# Reshaping a nanobody against a Bacillus YopX domain-containing protein

Target, a YopX protein domain-containing protein from Bacillus: MIKFNYFDEESNRMVSWSELCSNENFEIRAFEDGLFLFDMSRRDECGYEYEMKGTFYLFSGKKDMHNREIYDGHLMHVKGHSVPFIVTLQEGSFMLEAKDNTLSMALSPYQSDEIEIAGDIYQLV

Starting nanobody, numbered sequentially along the chain: DVQLQESGGGLVQAGGSLRLSCAASGSIASFVNKGWWRQAPGKEREFVARIVYRGRILLADSVKGRFTISIDSAENTLALQMNRLKPEDTAVYYCFAADESTYWGQGTQVTVSS

Structure prediction before any mutation:
């Protein structure tokens, strides 16, 4: 299953896959250099369709101990480790990178009961 | 618990500059997400700038080209350099630092007179 979240720089919030799919004004378009998100309710200063500024964060295919979907950019608690990890996508693989830069591990070997989402890299209370 | 304290706010004429600093009781560089929000009287909080994991910098569109965010590792402070200030930049500016928890400073007042 290919799906992703989108961090919108203008509104400073993470837009979920569910919202990307349900908002009639959002269109995702593919170009040779990647995917882009447009807000069809808006126009830029030249009158063209409004290209949003942000970053896509891919679904890892895995879930945590609370059955929540793990995405690139999530902050994780990992069993056996006292420091949090950040989910990153590196060279086609999802990795867990310790926030203190001491360790990098593959995500794939961990079972759901060993990992818990604790936030994301843009988390606000 | 990490404590954050802002300084450098004040009164400045439009077109002027201010430099805000945020001192942290723990290592500011170790947080995955740190930055500044502001709130003008009677308005909702507004994002200003942040540094995220691996040093990626994000700025609100309203401040791009005028504001710069940085970390001073030697002093363990997060800085916001504000240039070409406008009256609409008048607000209380709050420092934040976050990973699994979010910590906020008490705020520093910035007033830009016309």
């Amino acid at each position: 299953m290919i799906k992703f979240n989108y961090f919108d720089e203008e509104s400073n919030r993470m837009v979920s896959w569910s919202e990307l799919c349900s908002n009639e004004n959002f269109e995702i378009r593919a170009f040779e250099d990647g995917l882009f998100l447009f807000d069809m309710s808006r126009r830029d200063e030249c009158g063209y369709e409004y290209e949003m500024k942000g970053t896509f964060y891919l679904f890892s295919g895995k879930k945590d101990m609370h059955n929540r979907e793990i995405y690139d950019g999530h902050l994780m608690h990992v069993k056996g480790h006292s420091v949090p990890f950040i989910v990153t996508l590196q060279e086609g693989s999802f990795m867990l990178e310790a926030k203190d830069n001491t360790l990098s591990m593959a995500l794939s070997p961990y079972q759901s009961d060993e990992i818990e989402i604790a936030g994301d890299i843009y988390q606000l209370v | 618990d990490v404590q954050l304290q802002e300084s450098g706010g004040g009164l400045v004429q439009a077109g002027g500059s201010l430099r805000l600093s945020c001192a942290a009781s723990g290592s500011i560089a170790s947080f995955v997400n740190k930055g500044w929000w502001r709130q003008a009287p009677g308005k909702e909080r507004e994002f200003v700038a942040r540094i995220v994991y691996r040093g990626r910098i994000l700025l609100a569109d309203s401040v791009k080209g005028r504001f710069t965010i940085s970390i001073d590792s030697a002093e363990n402070t997060l800085a916001l350099q504000m240039n070409r200030l406008k009256p609409e930049d008048t607000a209380v500016y709050y420092c934040f630092a976050a990973d699994e928890s979010t910590y906020w400073g008490q705020g520093t007042q910035v007033t830009v007179s016309s």

All structures and effects on binding described here are computed, not measured by experiment.

## 1. D99M+T102S

If D99M+T102S is applied to the binder, predicted binding falls sharply. In CDR3 of the parent sequence, Asp99 forms a salt bridge with target Lys99, and Thr102 rests against target Val125. The candidate cannot be placed reliably on the target. Methionine has no charge to pair with lysine, and serine lacks threonine's methyl group, so either could be responsible.

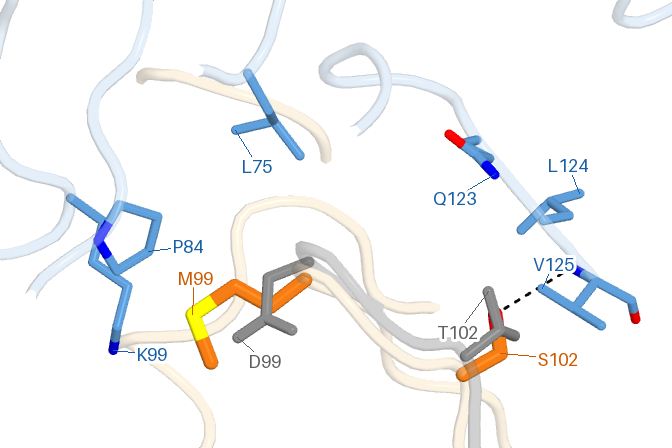
D99M+T102S near target Pro84, Lys99 and Val125, with old side chains in gray, new ones in orange and target residues in blue. Dashes in these pictures mark polar contacts in a single prediction; the discussion ignores those that don't recur across predictions.

## 2. L58D

Compared with the parent sequence, the binder carrying L58D shows a loss of predicted affinity. Leu58, in CDR2, lies against target Phe7, Glu9 and Tyr122, whereas the candidate has no dependable binding geometry. Aspartate probably offers the two rings too little nonpolar surface while bringing a negative charge close to Glu9.

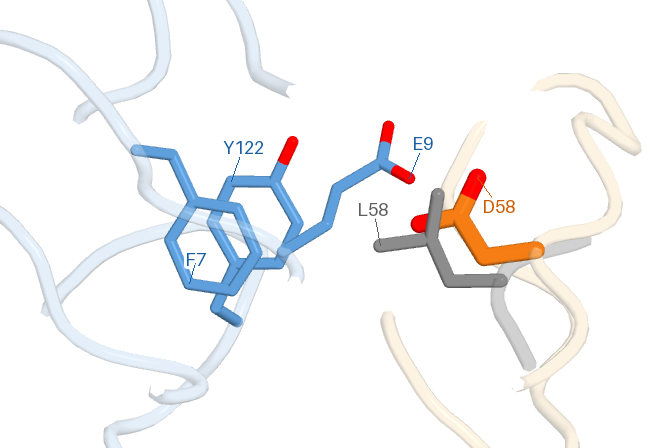
L58D beside target Phe7, Glu9 and Tyr122.

## 3. V32L+R50S

V32L+R50S is a large gain for predicted binding. In CDR1, Val32 touches target Ile86 and Lys99; the longer leucine also reaches Leu75 and Ile121, apparently filling a hydrophobic patch more completely. In CDR2, Arg50 lies against target Tyr122 and hydrogen-bonds to its backbone and to Asn12, while Ser50 makes no lasting contact. Those bonds are evidently dispensable here, although the two replacements cannot be credited separately. This candidate becomes the parent sequence.

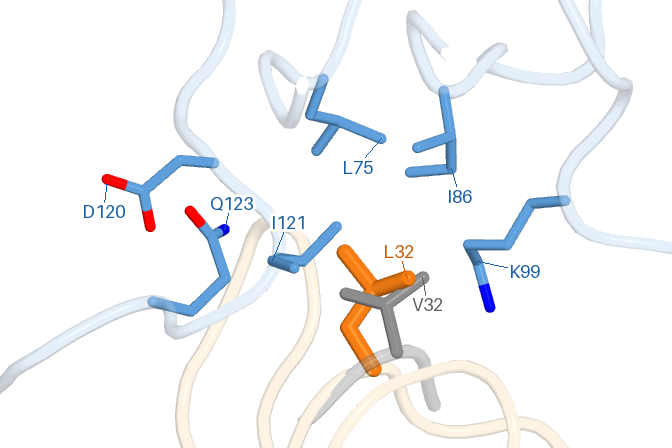
V32L among target Leu75, Ile86, Lys99 and Ile121.

## 4. L32I+N33H

Here is what L32I+N33H does to this binder: it lowers predicted affinity. Ile32 meets the same four target residues as Leu32. Next to it in CDR1, His33 reproduces Asn33's contact with target Tyr122, including the hydrogen bond to its backbone. Binder Glu100 even adds contacts with target Pro84 and Gln123. The contacts therefore do not explain the loss.

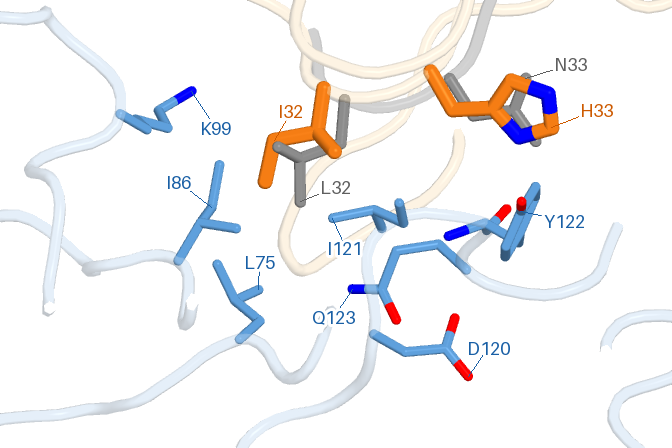
L32I+N33H near target Leu75, Ile86, Ile121 and Tyr122.

## 5. L58R

If L58R is applied to the binder, binding is expected to go up. Arginine keeps leucine's contacts with target Phe7, Glu9 and Tyr122, and adds a salt bridge to Glu9 and a hydrogen bond to Asn12. Elsewhere, binder Arg56 loses its hydrogen bond to target Thr55, and framework Asp61 no longer sits near the like-charged target Glu10.

Arginine seems to suit this mixed surface because its long side chain can lie against rings while its tip pairs with an acid, consistent with aspartate's poor showing. L58R is carried forward.

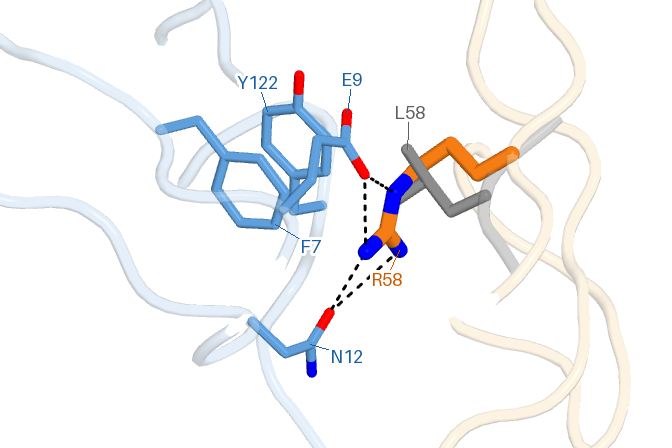
L58R beside target Phe7, Glu9, Asn12 and Tyr122.

## 6. Y53H

Relative to the parent sequence, the Y53H candidate shows lower predicted affinity. Both rings at this CDR2 position touch target Ile86 and Ile121, but histidine is smaller and more polar, and may cover them less well. Binder Phe96 also loses contact with target Val125, while framework Phe47 gains one with target Asn12.

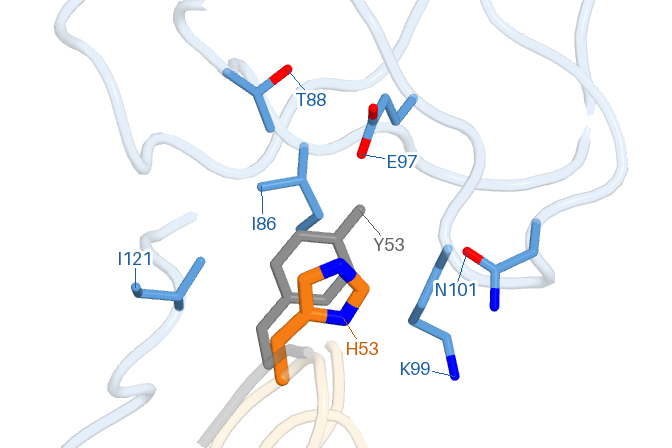
Y53H near target Ile86, Thr88 and Ile121.

## 7. R56K

R56K is predicted to be essentially binding-neutral. Like arginine, lysine at this CDR2 position forms a salt bridge with target Glu9 and a hydrogen bond with Tyr122. It gains a hydrogen bond to Thr55 but lies less closely against Tyr122, and binder Phe96 loses contact with target Val125. Either positive side chain appears adequate, and the parent sequence stays unchanged.

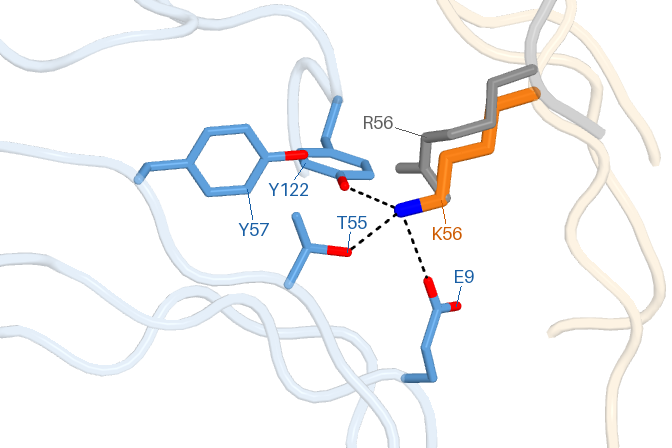
R56K with target Glu9, Thr55, Tyr57 and Tyr122.

## 8. R54P+R56K

The modelled effect of R54P+R56K is to raise affinity. Arg54, in CDR2, touches target Thr88, whereas Pro54 has no steady partner. Lys56 retains all of Arg56's contacts with target Glu9 and Tyr122 and adds hydrogen bonds to Thr55 and Tyr57.

Because R56K alone makes little difference, the gain points to proline, by itself or together with lysine. Proline restricts the backbone and may hold the loop in a shape that positions Lys56 well. Both replacements enter the parent sequence.

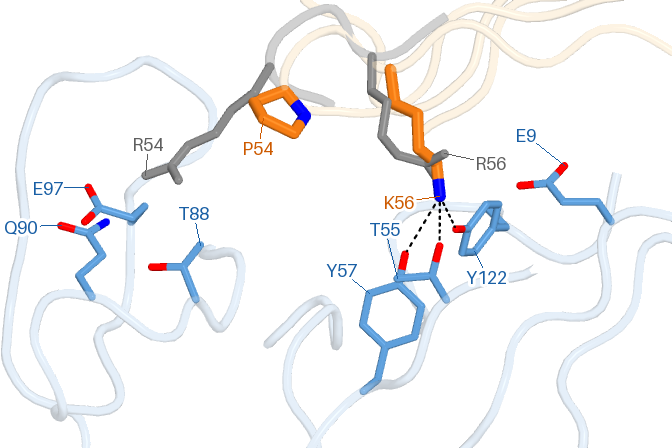
R54P+R56K near target Glu9, Thr55, Tyr57, Thr88 and Tyr122.

## 9. S30D+S101G

If S30D+S101G is applied, predicted binding stays about flat. Position 30, in CDR1, hydrogen-bonds to target Lys99 through its own backbone, which aspartate does just as serine does. Position 101, in CDR3, makes no persistent contact as either serine or glycine. Neither side chain seems to do much at the interface, and the replacements are not kept.

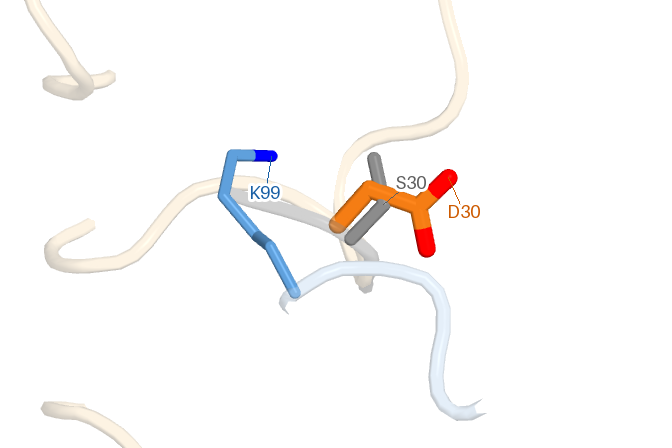
S30D beside target Lys99.

## 10. V52T

In comparison to the parent sequence, the binder carrying V52T loses predicted affinity. Threonine resembles valine in shape and still touches target Ile121 and Tyr122, but it puts a hydroxyl in place of a methyl group. Its CDR2 neighbors suffer: Lys56 loses its hydrogen bond to target Tyr122, and Arg58 loses both its Tyr122 contact and its salt bridge to target Glu9. Val52 may thus help seat the surrounding loop.

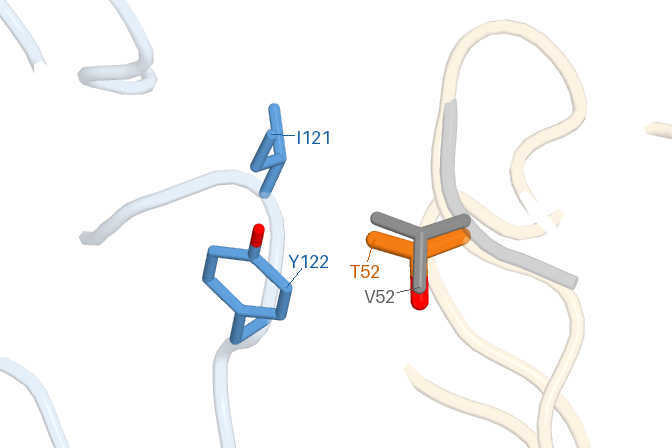
V52T against target Ile121 and Tyr122.

## 11. Y53S+R58Y

Y53S+R58Y is a large loss for predicted binding. In the parent sequence, Tyr53 covers target Ile86, Thr88 and Ile121, and Arg58 engages target Phe7, Glu9, Asn12 and Tyr122. The candidate yields no trustworthy complex. Serine removes most of the bulk at one site and tyrosine removes the charge at the other, so both may contribute.

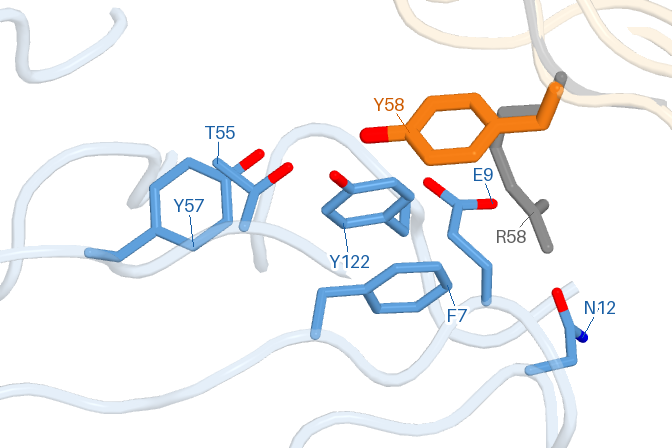
R58Y near target Phe7, Glu9, Asn12 and Tyr122, with the candidate laid onto the earlier design's pose.

## 12. V52S

Here is what V52S does in the model: it greatly lowers affinity. Serine still meets target Tyr122 but, unlike valine, does not reach Ile121. Binder Lys56 and Arg58 lose the same interactions as with V52T. The steeper decline suggests that the methyl group threonine retains is useful, and that this site needs nonpolar bulk.

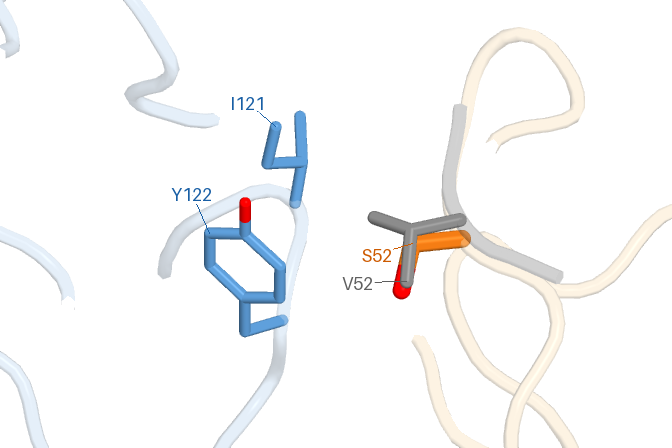
V52S near target Ile121 and Tyr122.

## 13. R58K+E100D

If R58K+E100D is applied to the binder, binding is expected to drop steeply. Glu100, in CDR3, rests against target Leu75 and His77 and hydrogen-bonds to the histidine, while Arg58 links target Glu9 and Asn12. Both charges are conserved, yet the candidate's position on the target is uncertain. Aspartate may be too short, or lysine may be unable to replace arginine's flat, multiply hydrogen-bonding tip.

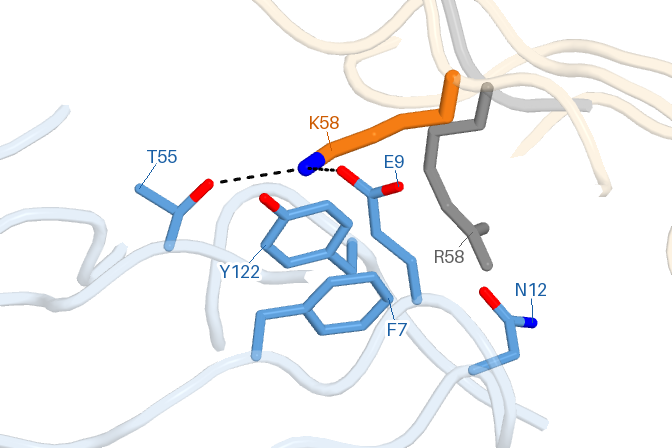
R58K beside target Phe7, Glu9, Asn12 and Tyr122.

## 14. V52I+Y53P

Against the parent sequence, the V52I+Y53P candidate shows a large loss of predicted affinity. Ile52 keeps valine's contact with target Tyr122 but not with Ile121. Pro53 touches only target Ile121, giving up tyrosine's contacts with Ile86 and Thr88, and binder Lys56 loses its hydrogen bond to target Tyr122. The missing ring, the extra bulk at 52 or the strain of consecutive prolines at 53 and 54 could each spoil the fit.

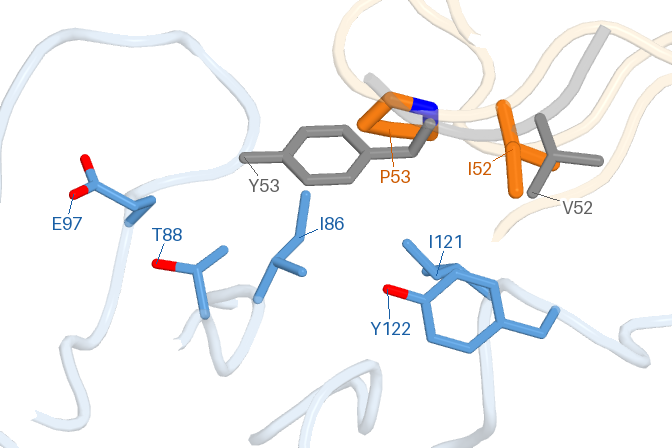
V52I+Y53P near target Ile86, Thr88, Ile121 and Tyr122.

## 15. S30D+R58L

S30D+R58L is a loss for predicted binding. Asp30 preserves the backbone hydrogen bond to target Lys99. Leu58 still touches target Phe7, Glu9 and Tyr122, but cannot make arginine's salt bridge to Glu9 or hydrogen bond to Asn12. Binder Lys56 also loses its bond to target Tyr122. Since S30D is tolerated in candidate 9, and this pair undoes the replacement of candidate 5, R58L is the likelier cause.

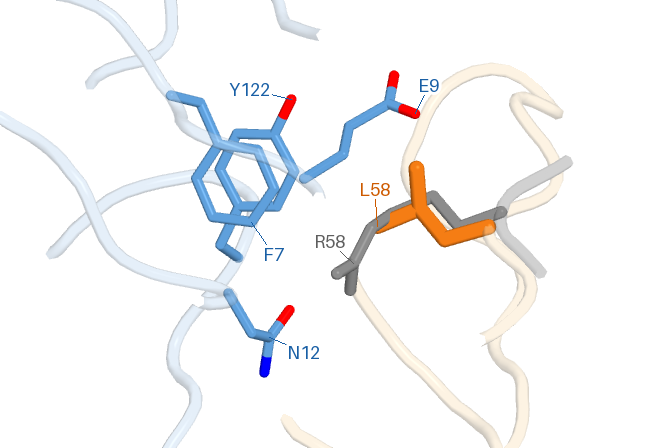
R58L beside target Phe7, Glu9, Asn12 and Tyr122.

## 16. Y53M+R58Y

The computed effect of Y53M+R58Y is to lower affinity sharply, and no reliable binding arrangement emerges. Methionine is hydrophobic but lacks the flat ring that Tyr53 lays over target Ile86, Thr88 and Ile121. Tyr58 again cannot form a salt bridge with target Glu9. R58Y is shared with candidate 11, which makes it a suspect, but both candidates also lose Tyr53.

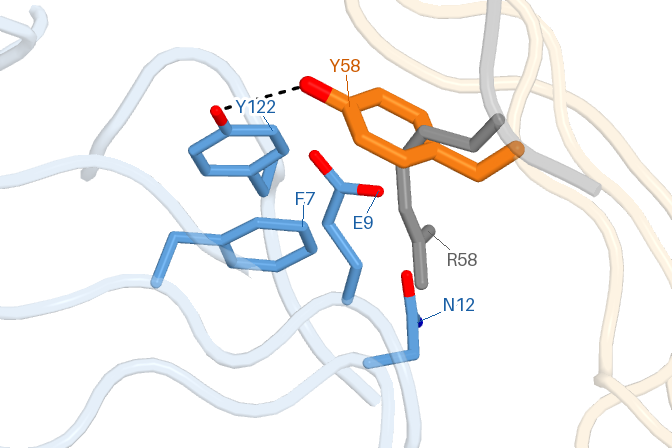
R58Y near target Phe7, Glu9, Asn12 and Tyr122.

## 17. R58K+E100I

If R58K+E100I is applied, predicted binding goes down substantially. The candidate cannot be positioned with confidence, so its new contacts are unknown. Isoleucine might suit target Leu75, but its side chain cannot reproduce Glu100's hydrogen bond to target His77. As in candidate 13, binder Arg58 is lost at the same time, leaving the cause unresolved.

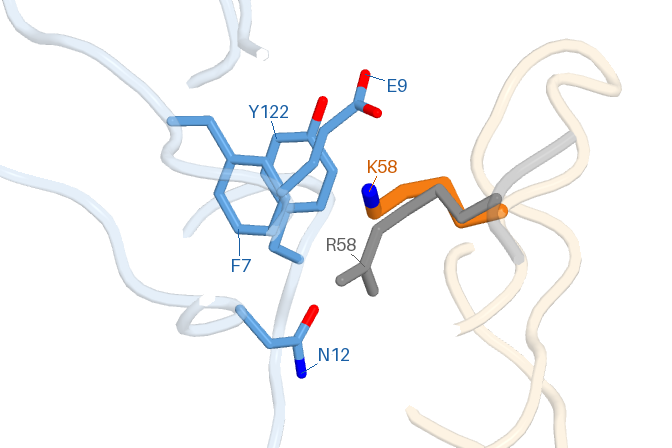
R58K near target Phe7, Glu9, Asn12 and Tyr122.

## 18. V52F

Compared with the parent sequence, the binder carrying V52F shows far lower predicted affinity. Phenylalanine keeps valine's contact with target Tyr122 but loses Ile121. Binder Asn33 loses both its contact with target Tyr122 and its bond to that residue's backbone, and Lys56 loses its hydrogen bond to target Thr55. A new contact between binder Phe47 and target Asn12 does not compensate. The ring is probably too large and displaces its neighbors.

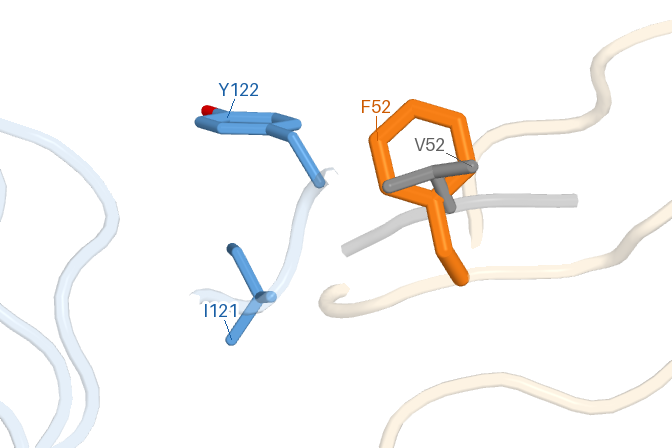
V52F near target Ile121 and Tyr122.

## The resulting design

The best design overall is candidate 8, which carries V32L+R50S+R54P+R56K+L58R. Its interface is modelled with confidence, and its predicted binding is far better than that of the starting nanobody.

Final sequence: DVQLQESGGGLVQAGGSLRLSCAASGSIASFLNKGWWRQAPGKEREFVASIVYPGKIRLADSVKGRFTISIDSAENTLALQMNRLKPEDTAVYYCFAADESTYWGQGTQVTVSS

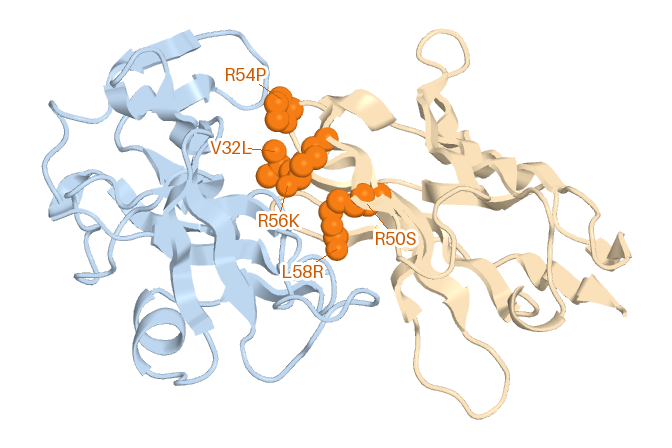
The final complex, with the target in pale blue, the binder in pale orange and side chains that differ from the start as orange spheres.

## What this target wants from a binder

The predictions favor an interface built around target Tyr122, which binder Asn33, Val52, Lys56 and Arg58 all contact. Position 52 needs a compact, nonpolar side chain: valine outperforms the polar threonine and serine and the bulky phenylalanine. Near target Glu9, positive charge is favored, with arginine at 58 and a basic residue at 56, best as lysine paired with Pro54. Aspartate at 58 is to be avoided, and leucine there is inferior to arginine.

The hydrophobic patch of target Leu75, Ile86 and Ile121 is best served by binder Leu32, introduced together with Ser50, and by Tyr53, whose ring histidine does not match. In CDR3, the predictions support keeping Asp99 opposite target Lys99 and Glu100 opposite target His77, although neither was replaced alone. Binder Trp37, Phe96 and Trp104 provide aromatic cover for target Val125. Positions 30 and 101 appear tolerant, whereas replacements that loosen the contacts around target Tyr122 and Glu9 are best avoided.